The target was a cupin domain-containing protein from Haloferax.

Target sequence: MSYTKANYREVDELGGGLHFMRDVLETERLGFTVLECDPNWTGKAHDHAEEDHEEVYFLVSGDATLVVEGEKIPLETGDAVRVSPEDTRQFRNGDTESFVVVAGSP

Starting nanobody, numbered sequentially along the chain: QVQLVESGGGLVQPGGSLRLSCVDSRSISPYTILNWYRQAPGKERELVAALYDEGNIKYADSVKGRFTISRDNAKNTVYLQMRDLKPEDTAVYYCNLYDLRSRRPSPWGQGTQVTVSS

In silico complex, binder last:
Amino acid sequence: MSYTKANYREVDELGGGLHFMRDVLETERLGFTVLECDPNWTGKAHDHAEEDHEEVYFLVSGDATLVVEGEKIPLETGDAVRVSPEDTRQFRNGDTESFVVVAGSP
Amino acid sequence: QVQLVESGGGLVQPGGSLRLSCVDSRSISPYTILNWYRQAPGKERELVAALYDEGNIKYADSVKGRFTISRDNAKNTVYLQMRDLKPEDTAVYYCNLYDLRSRRPSPWGQGTQVTVSS
Repeated sequence: MSYTKANYREVDELGGGLHFMRDVLETERLGFTVLECDPNWTGKAHDHAEEDHEEVYFLVSGDATLVVEGEKIPLETGDAVRVSPEDTRQFRNGDTESFVVVAGSP
Repeated sequence: QVQLVESGGGLVQPGGSLRLSCVDSRSISPYTILNWYRQAPGKERELVAALYDEGNIKYADSVKGRFTISRDNAKNTVYLQMRDLKPEDTAVYYCNLYDLRSRRPSPWGQGTQVTVSS
């Protein structure tokens, strides 16, 4: 099969907004996550040093802050932030709904 | 192999209470997101409650104020306390644990049946 198609709304929501699409898309080298953030939602602080995953956070709509190694990075619609695997990141939504895509590799 | 075991379901009258448990054979880590889902016959599985950390908890609108998610790390157990149960809460309830660092959810267990009927 040369392609796999899925709608994120068909993927079971994890953590109250996270839609991890790797399995349904059967990707081997890419992570792809859709996050529908409720107002004031805060993700867990974490890193990917052991997995060696580089990630990009893309704010499709809304307003939020990405905290990277303690630095608060304000995000507006259309902003993208690359985060190195070893850096601790935490996503903090604003007071309105936001829509976020997180892509990573491997 | 990871195996989740849900328990605590049963038949209860409207207005009653049940406490569901989910035991994971592995230790729950600080990176684990704890989730409860339910699936009624002929419907898609839906998220009921999610515990991120530090009181960062999401509930489905239909259960807010009636259900409480919690954990006991010493017992590797996640709980769903259900109060004021209604016929529409009838479903098979599943827990699922997701580790942010591995980016893989736990496999689905068999679930536990909750039936609310007079």

The structures and outcomes here are all computed predictions, with no affinity measurements behind them.

We began with Arg101Tyr, in the binder's CDR3. The starting design had no reliable pose, so we could not say what the arginine touched. The change likely made the nanobody a looser binder. The mutant could not be placed confidently either, which left no contacts to explain the result.

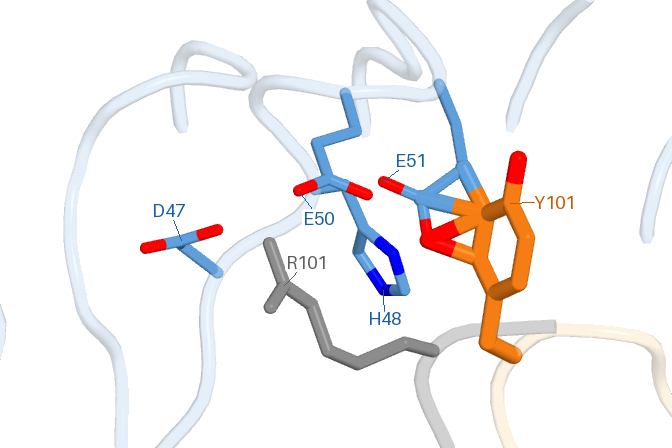
Arg101Tyr with target Asp47, His48, Glu50 and Glu51, showing the old side chain in gray, the new one in orange and target residues in blue. These views use one predicted model apiece and draw its polar contacts as dashes; the text follows the consensus of the predictions, so the two can differ.

Next came Ile33Arg + Tyr98Val, in CDR1 and CDR3, where the original contacts were equally uncertain. Binding was modelled for the pair, and the changes hurt it. The pose remained unresolved, and neither change could be blamed separately.

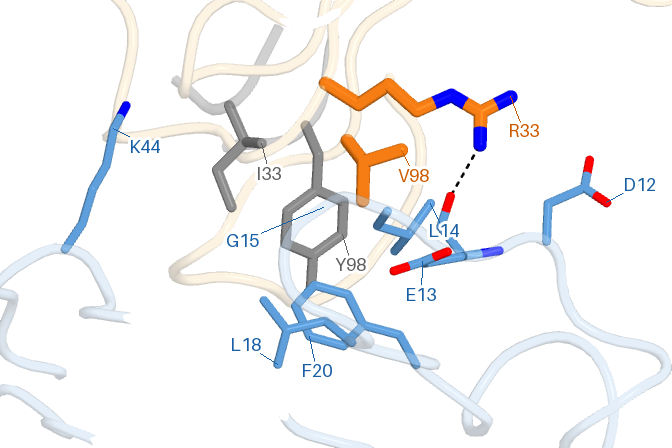
Ile33Arg + Tyr98Val with target residues including Leu14, Gly15, Phe20 and Lys44.

Still on the starting design, Leu100Val shortened a CDR3 side chain with no known partners. Following this change, predicted binding was enhanced, and the mutant became the current lead. Now we had a pose, with Val100 resting against target Lys44 and His46. Perhaps the compact valine let CDR3 settle against that target loop.

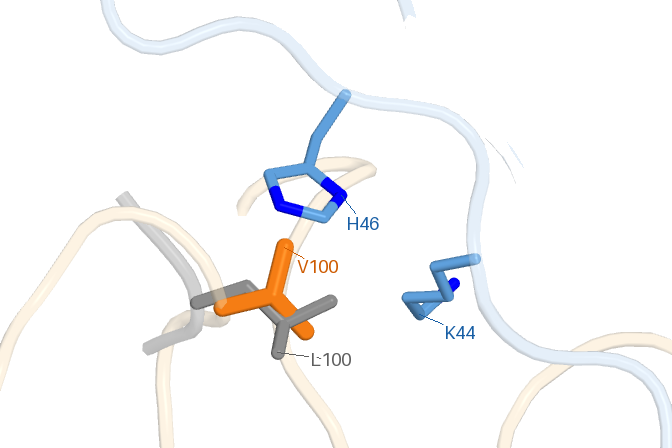
Leu100Val with target Lys44 and His46.

To this we added Tyr52Leu + Arg103Leu. In CDR2, Tyr52 had touched target Gly15 and Trp41, hydrogen-bonded to the Gly15 backbone, and bonded to Lys44 through its own backbone. In CDR3, Arg103 had lain against target Phe20 and His53, hydrogen-bonding to His53 and the Pro106 backbone, close to the target's Arg22. The pair likely made a much tighter binder, and both changes were carried forward.

Leu52 kept all but the hydrogen bond to Gly15. Leu103 met target Glu51 and His53, and the backbone of binder Arg101 gained a bond to His48. Removing a positive charge near Arg22 plausibly relieved repulsion, although the two changes were never tested apart.

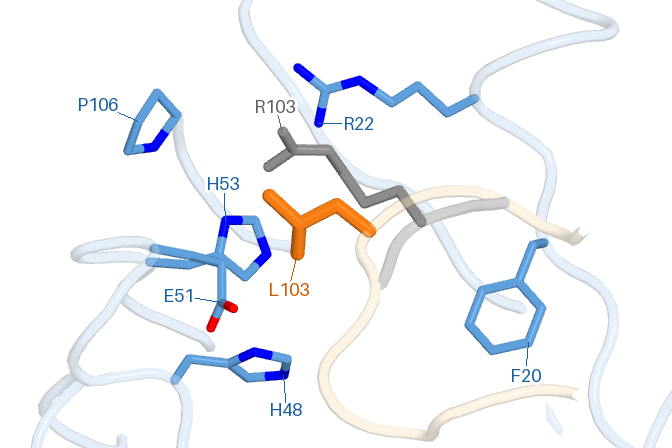
Arg103Leu with target residues including Phe20, Arg22, Glu51 and His53.

Then we turned to Asn35Tyr in CDR1, where the asparagine hydrogen-bonded to the backbone of target Gly15. Binding was computed for the mutant, and it suffered badly. Tyrosine kept that bond and pressed against Leu14 and Gly15, with further contacts appearing in the binder's framework. But binder Ala50 and Leu52 left Gly15, and binder Asp53 lost its salt bridge to target Lys44. The ring probably pushed CDR2 out of place.

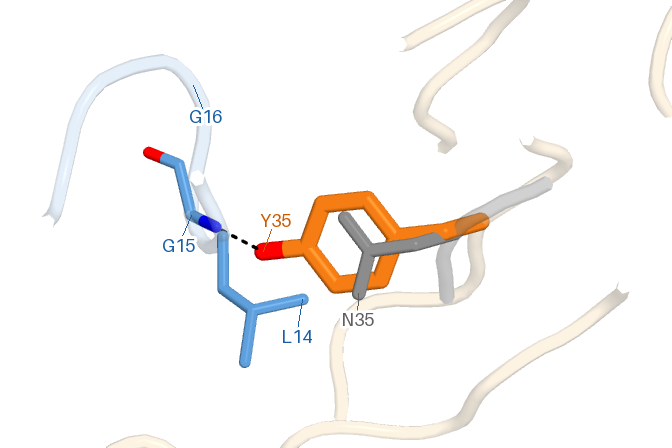
Asn35Tyr with target Leu14, Gly15 and Gly16.

Nearby, Ile33Tyr replaced a side chain that leaned on target Lys44. Following the change, predicted binding was reduced. Tyrosine reached Gly15 and Leu18 as well, and bonded to the Lys44 backbone, while binder Lys58 paired with target Glu13. Yet CDR2 lost the Asp53 salt bridge, the contact from Ala50 to Gly15, and the bond from Asn56 to the Thr42 backbone. Again, added bulk seemed to cost the neighbors their hold.

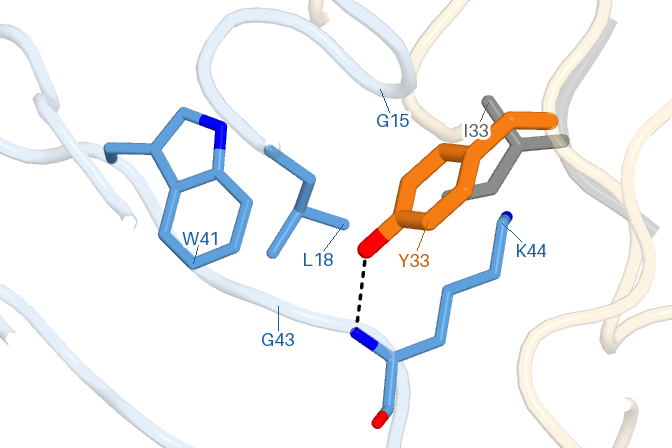
Ile33Tyr with target residues including Gly15, Leu18 and Lys44.

Asp53Glu lengthened the CDR2 acid that formed that salt bridge with target Lys44. It likely left the binder about as tight as the current lead, and was not kept. Glutamate preserved the bridge, and binder Ile33 picked up Gly15. In this setting, either acid apparently could reach the flexible lysine.

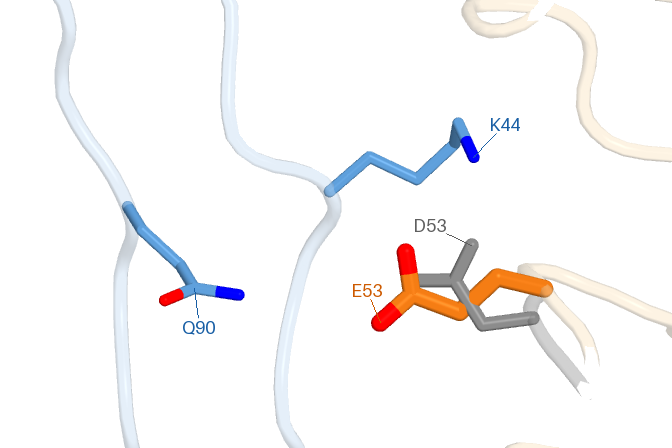
Asp53Glu with target Lys44 and Gln90.

Next door, Leu52Lys put a charge where leucine had nestled against target Gly15 and Trp41. When binding was modelled, the change hurt it. Lysine retained the backbone bond to Lys44 and added a bond to the Thr42 backbone, but gave up both packing contacts. Binder Tyr37 also lost its packing against Glu13. The new polar contact probably could not repay the loss of nonpolar fit.

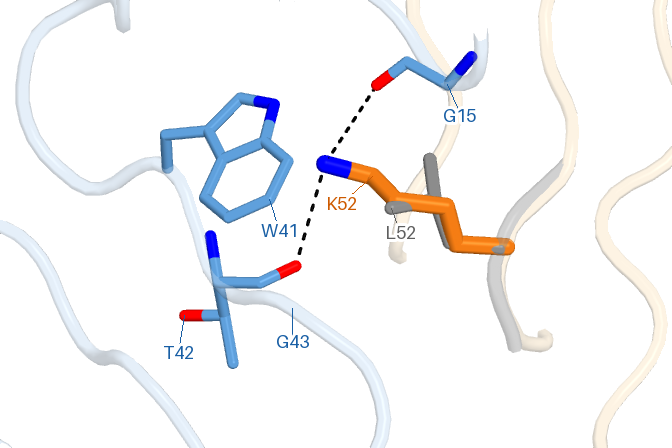
Leu52Lys with target Gly15, Trp41, Thr42 and Gly43.

Back in CDR3, Arg101Gly removed the side chain from a residue that bonded to target His48 through its backbone. Following this change, predicted binding was enhanced, and the mutant became the current lead. The backbone bond survived, binder Tyr31 gained packing and a hydrogen bond with Asp47, and Leu52 reached Gly43. Binder Arg104 was also no longer close to the like-charged target Arg22. Although Val100 left Lys44 and Leu103 left Glu51, glycine may have given the loops room to seat better overall.

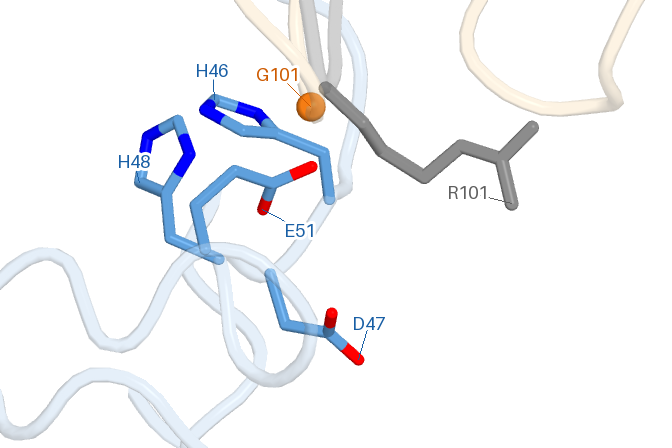
Arg101Gly with target His46, Asp47, His48 and Glu51.

Ser102Gly made the same substitution one position along, where the serine's backbone bonded to target Glu51. It likely made a far looser binder than the current lead. No dependable pose remained, so the reason was uncertain, but consecutive glycines may have left CDR3 too floppy.

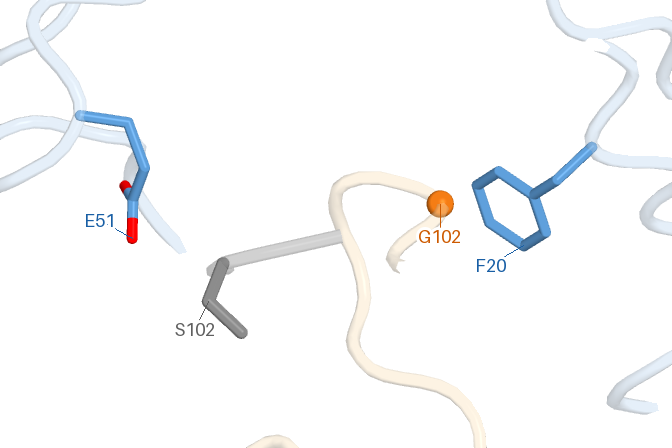
Ser102Gly, laid onto the earlier design's pose, with target Phe20 and Glu51.

With Gly101Phe, a ring went in where glycine made its backbone bond to target His48. Binding was computed, and the change hurt it severely. Phenylalanine lay against Glu51, but the His48 bond disappeared, binder Tyr31 lost His46 and Asp47, and binder Arg104 was near Arg22 again. New contacts with target Leu14 did not compensate. Alongside the arginine and tyrosine results, this suggested that large side chains fit poorly here.

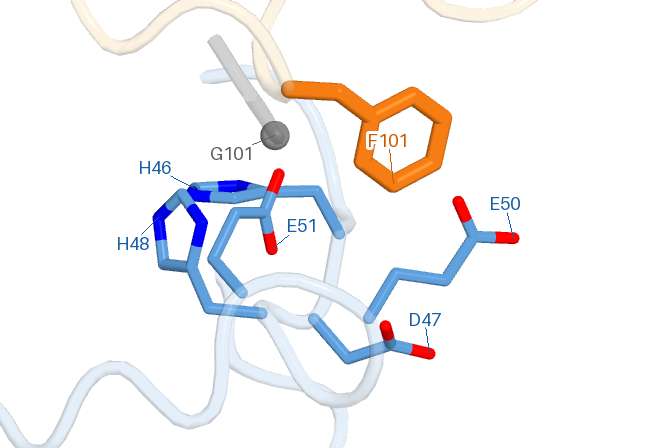
Gly101Phe with target residues including His46, Asp47, His48 and Glu51.

We then revisited Asp53Glu, now with Gly101 in the binder and the aspartate still bridging to target Lys44. Following the change, predicted binding was sharply reduced. The model could no longer place the binder with confidence, so contacts offered no explanation. A change tolerated earlier had fared very differently in a design just one residue apart.

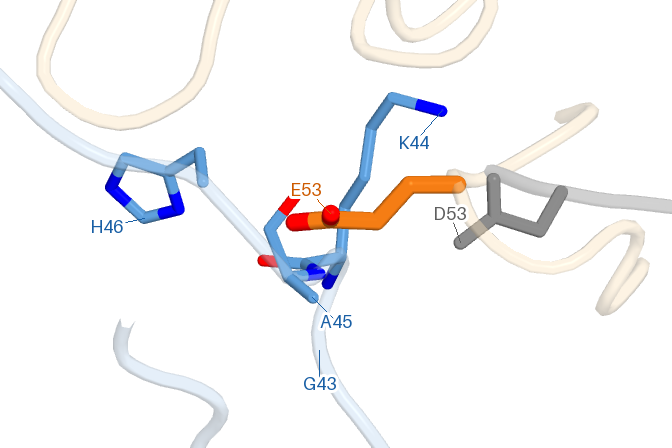
Asp53Glu, laid onto the earlier design's pose, with target Gly43, Lys44, Ala45 and His46.

Leu52Ala trimmed the CDR2 leucine, which now touched target Gly15 and Gly43 and still made its backbone bond to Lys44. This likely made a much looser binder. The pose became uncertain, but alanine was plausibly too short to span the two target loops.

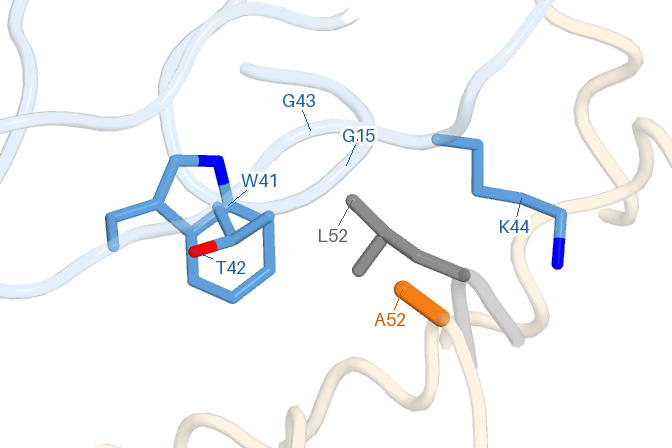
Leu52Ala with target residues including Gly15, Trp41, Gly43 and Lys44.

Tyr98Met replaced a CDR3 ring that sat against target Leu14 and Phe20. Binding was modelled, and the change hurt it. Methionine reached both partners, though binder Lys58 lost touch with target Gly16. The contacts explained little, but a flat, rigid ring may suit this hydrophobic patch better than a flexible chain.

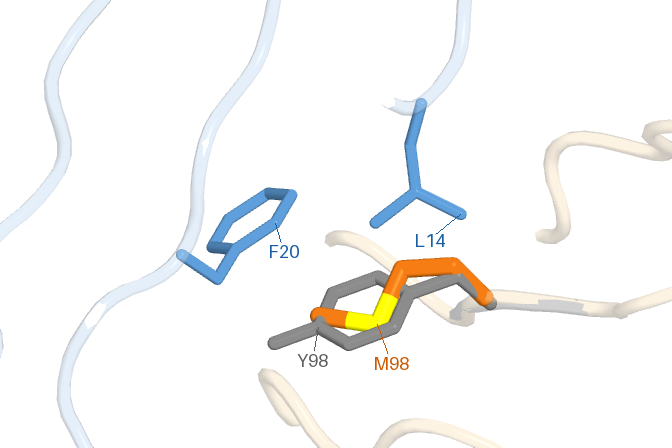
Tyr98Met with target Leu14 and Phe20.

Tyr31Phe removed the hydroxyl from a CDR1 residue that packed against target His46 and Asp47 and hydrogen-bonded to the latter. Following the change, predicted binding was essentially unaltered, and we stayed with tyrosine. Phenylalanine kept the packing without the bond, while binder Pro105 gained target Asp23 and Lys58 lost Gly16. The ring seemed to matter more than its hydroxyl.

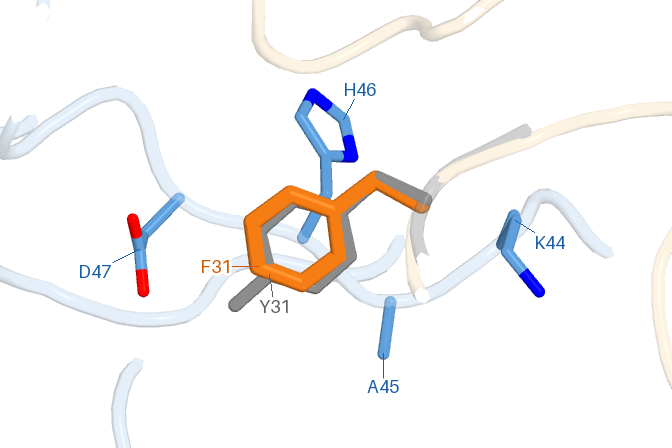
Tyr31Phe with target Lys44, Ala45, His46 and Asp47.

Ile33Trp put the largest side chain in place of the CDR1 isoleucine resting on target Lys44. It likely made the binder far looser than the current lead. There was no trustworthy pose to inspect, although crowding would fit what we saw with tyrosine.

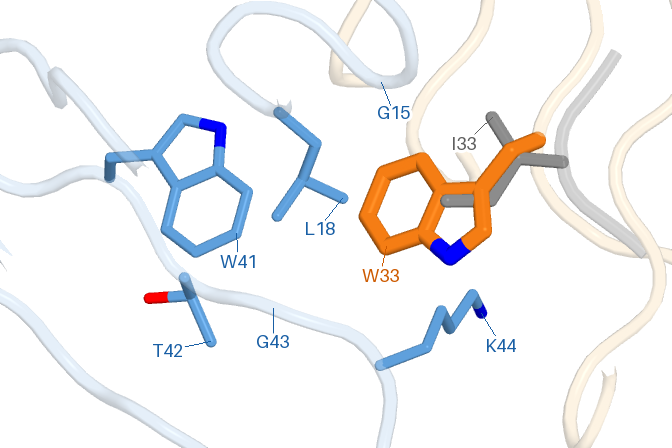
Ile33Trp with target residues including Gly15, Leu18, Trp41 and Lys44.

The best design overall therefore carried Tyr52Leu + Leu100Val + Arg101Gly + Arg103Leu. It had a confidently modelled interface and was predicted to bind far better than the start.

Final sequence: QVQLVESGGGLVQPGGSLRLSCVDSRSISPYTILNWYRQAPGKERELVAALLDEGNIKYADSVKGRFTISRDNAKNTVYLQMRDLKPEDTAVYYCNLYDVGSLRPSPWGQGTQVTVSS

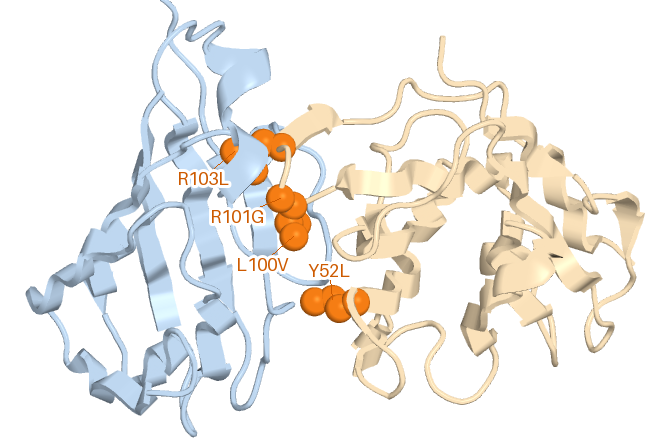
The whole final complex, with the target in pale blue, the binder in pale orange and side chains that differ from the start as orange spheres.

So what did this target want? The predictions favored a close fit against two loops, Asp12 to Gly16 and Trp41 to His48. On the binder, that meant modest side chains in CDR1, with Ile33 against Lys44 and Asn35 bonding to the Gly15 backbone, plus a ring at position 31 against His46 and Asp47. CDR2 did best with a medium, nonpolar Leu52 between the loops and aspartate at position 53 pairing with Lys44. Binder Tyr37 and Arg45, never varied, added framework bonds to target Glu13 and Asp12.

In CDR3, the predictions favored aromatic Tyr98 on target Leu14 and Phe20, compact Val100 on His46, and Gly101 followed by Ser102, their backbones bonding to His48 and Glu51. Uncharged Leu103 lay against Phe20, His48 and His53, though its benefit was seen only together with Leu52.

The predictions argued against rings at binder positions 33, 35 and 101, lysine or alanine at 52, glycine at 102, glutamate at 53 once Gly101 was present, and probably positive charge near target Arg22. Above all, they favored side chains that left their neighbors' contacts intact over larger ones that simply touched more of the target.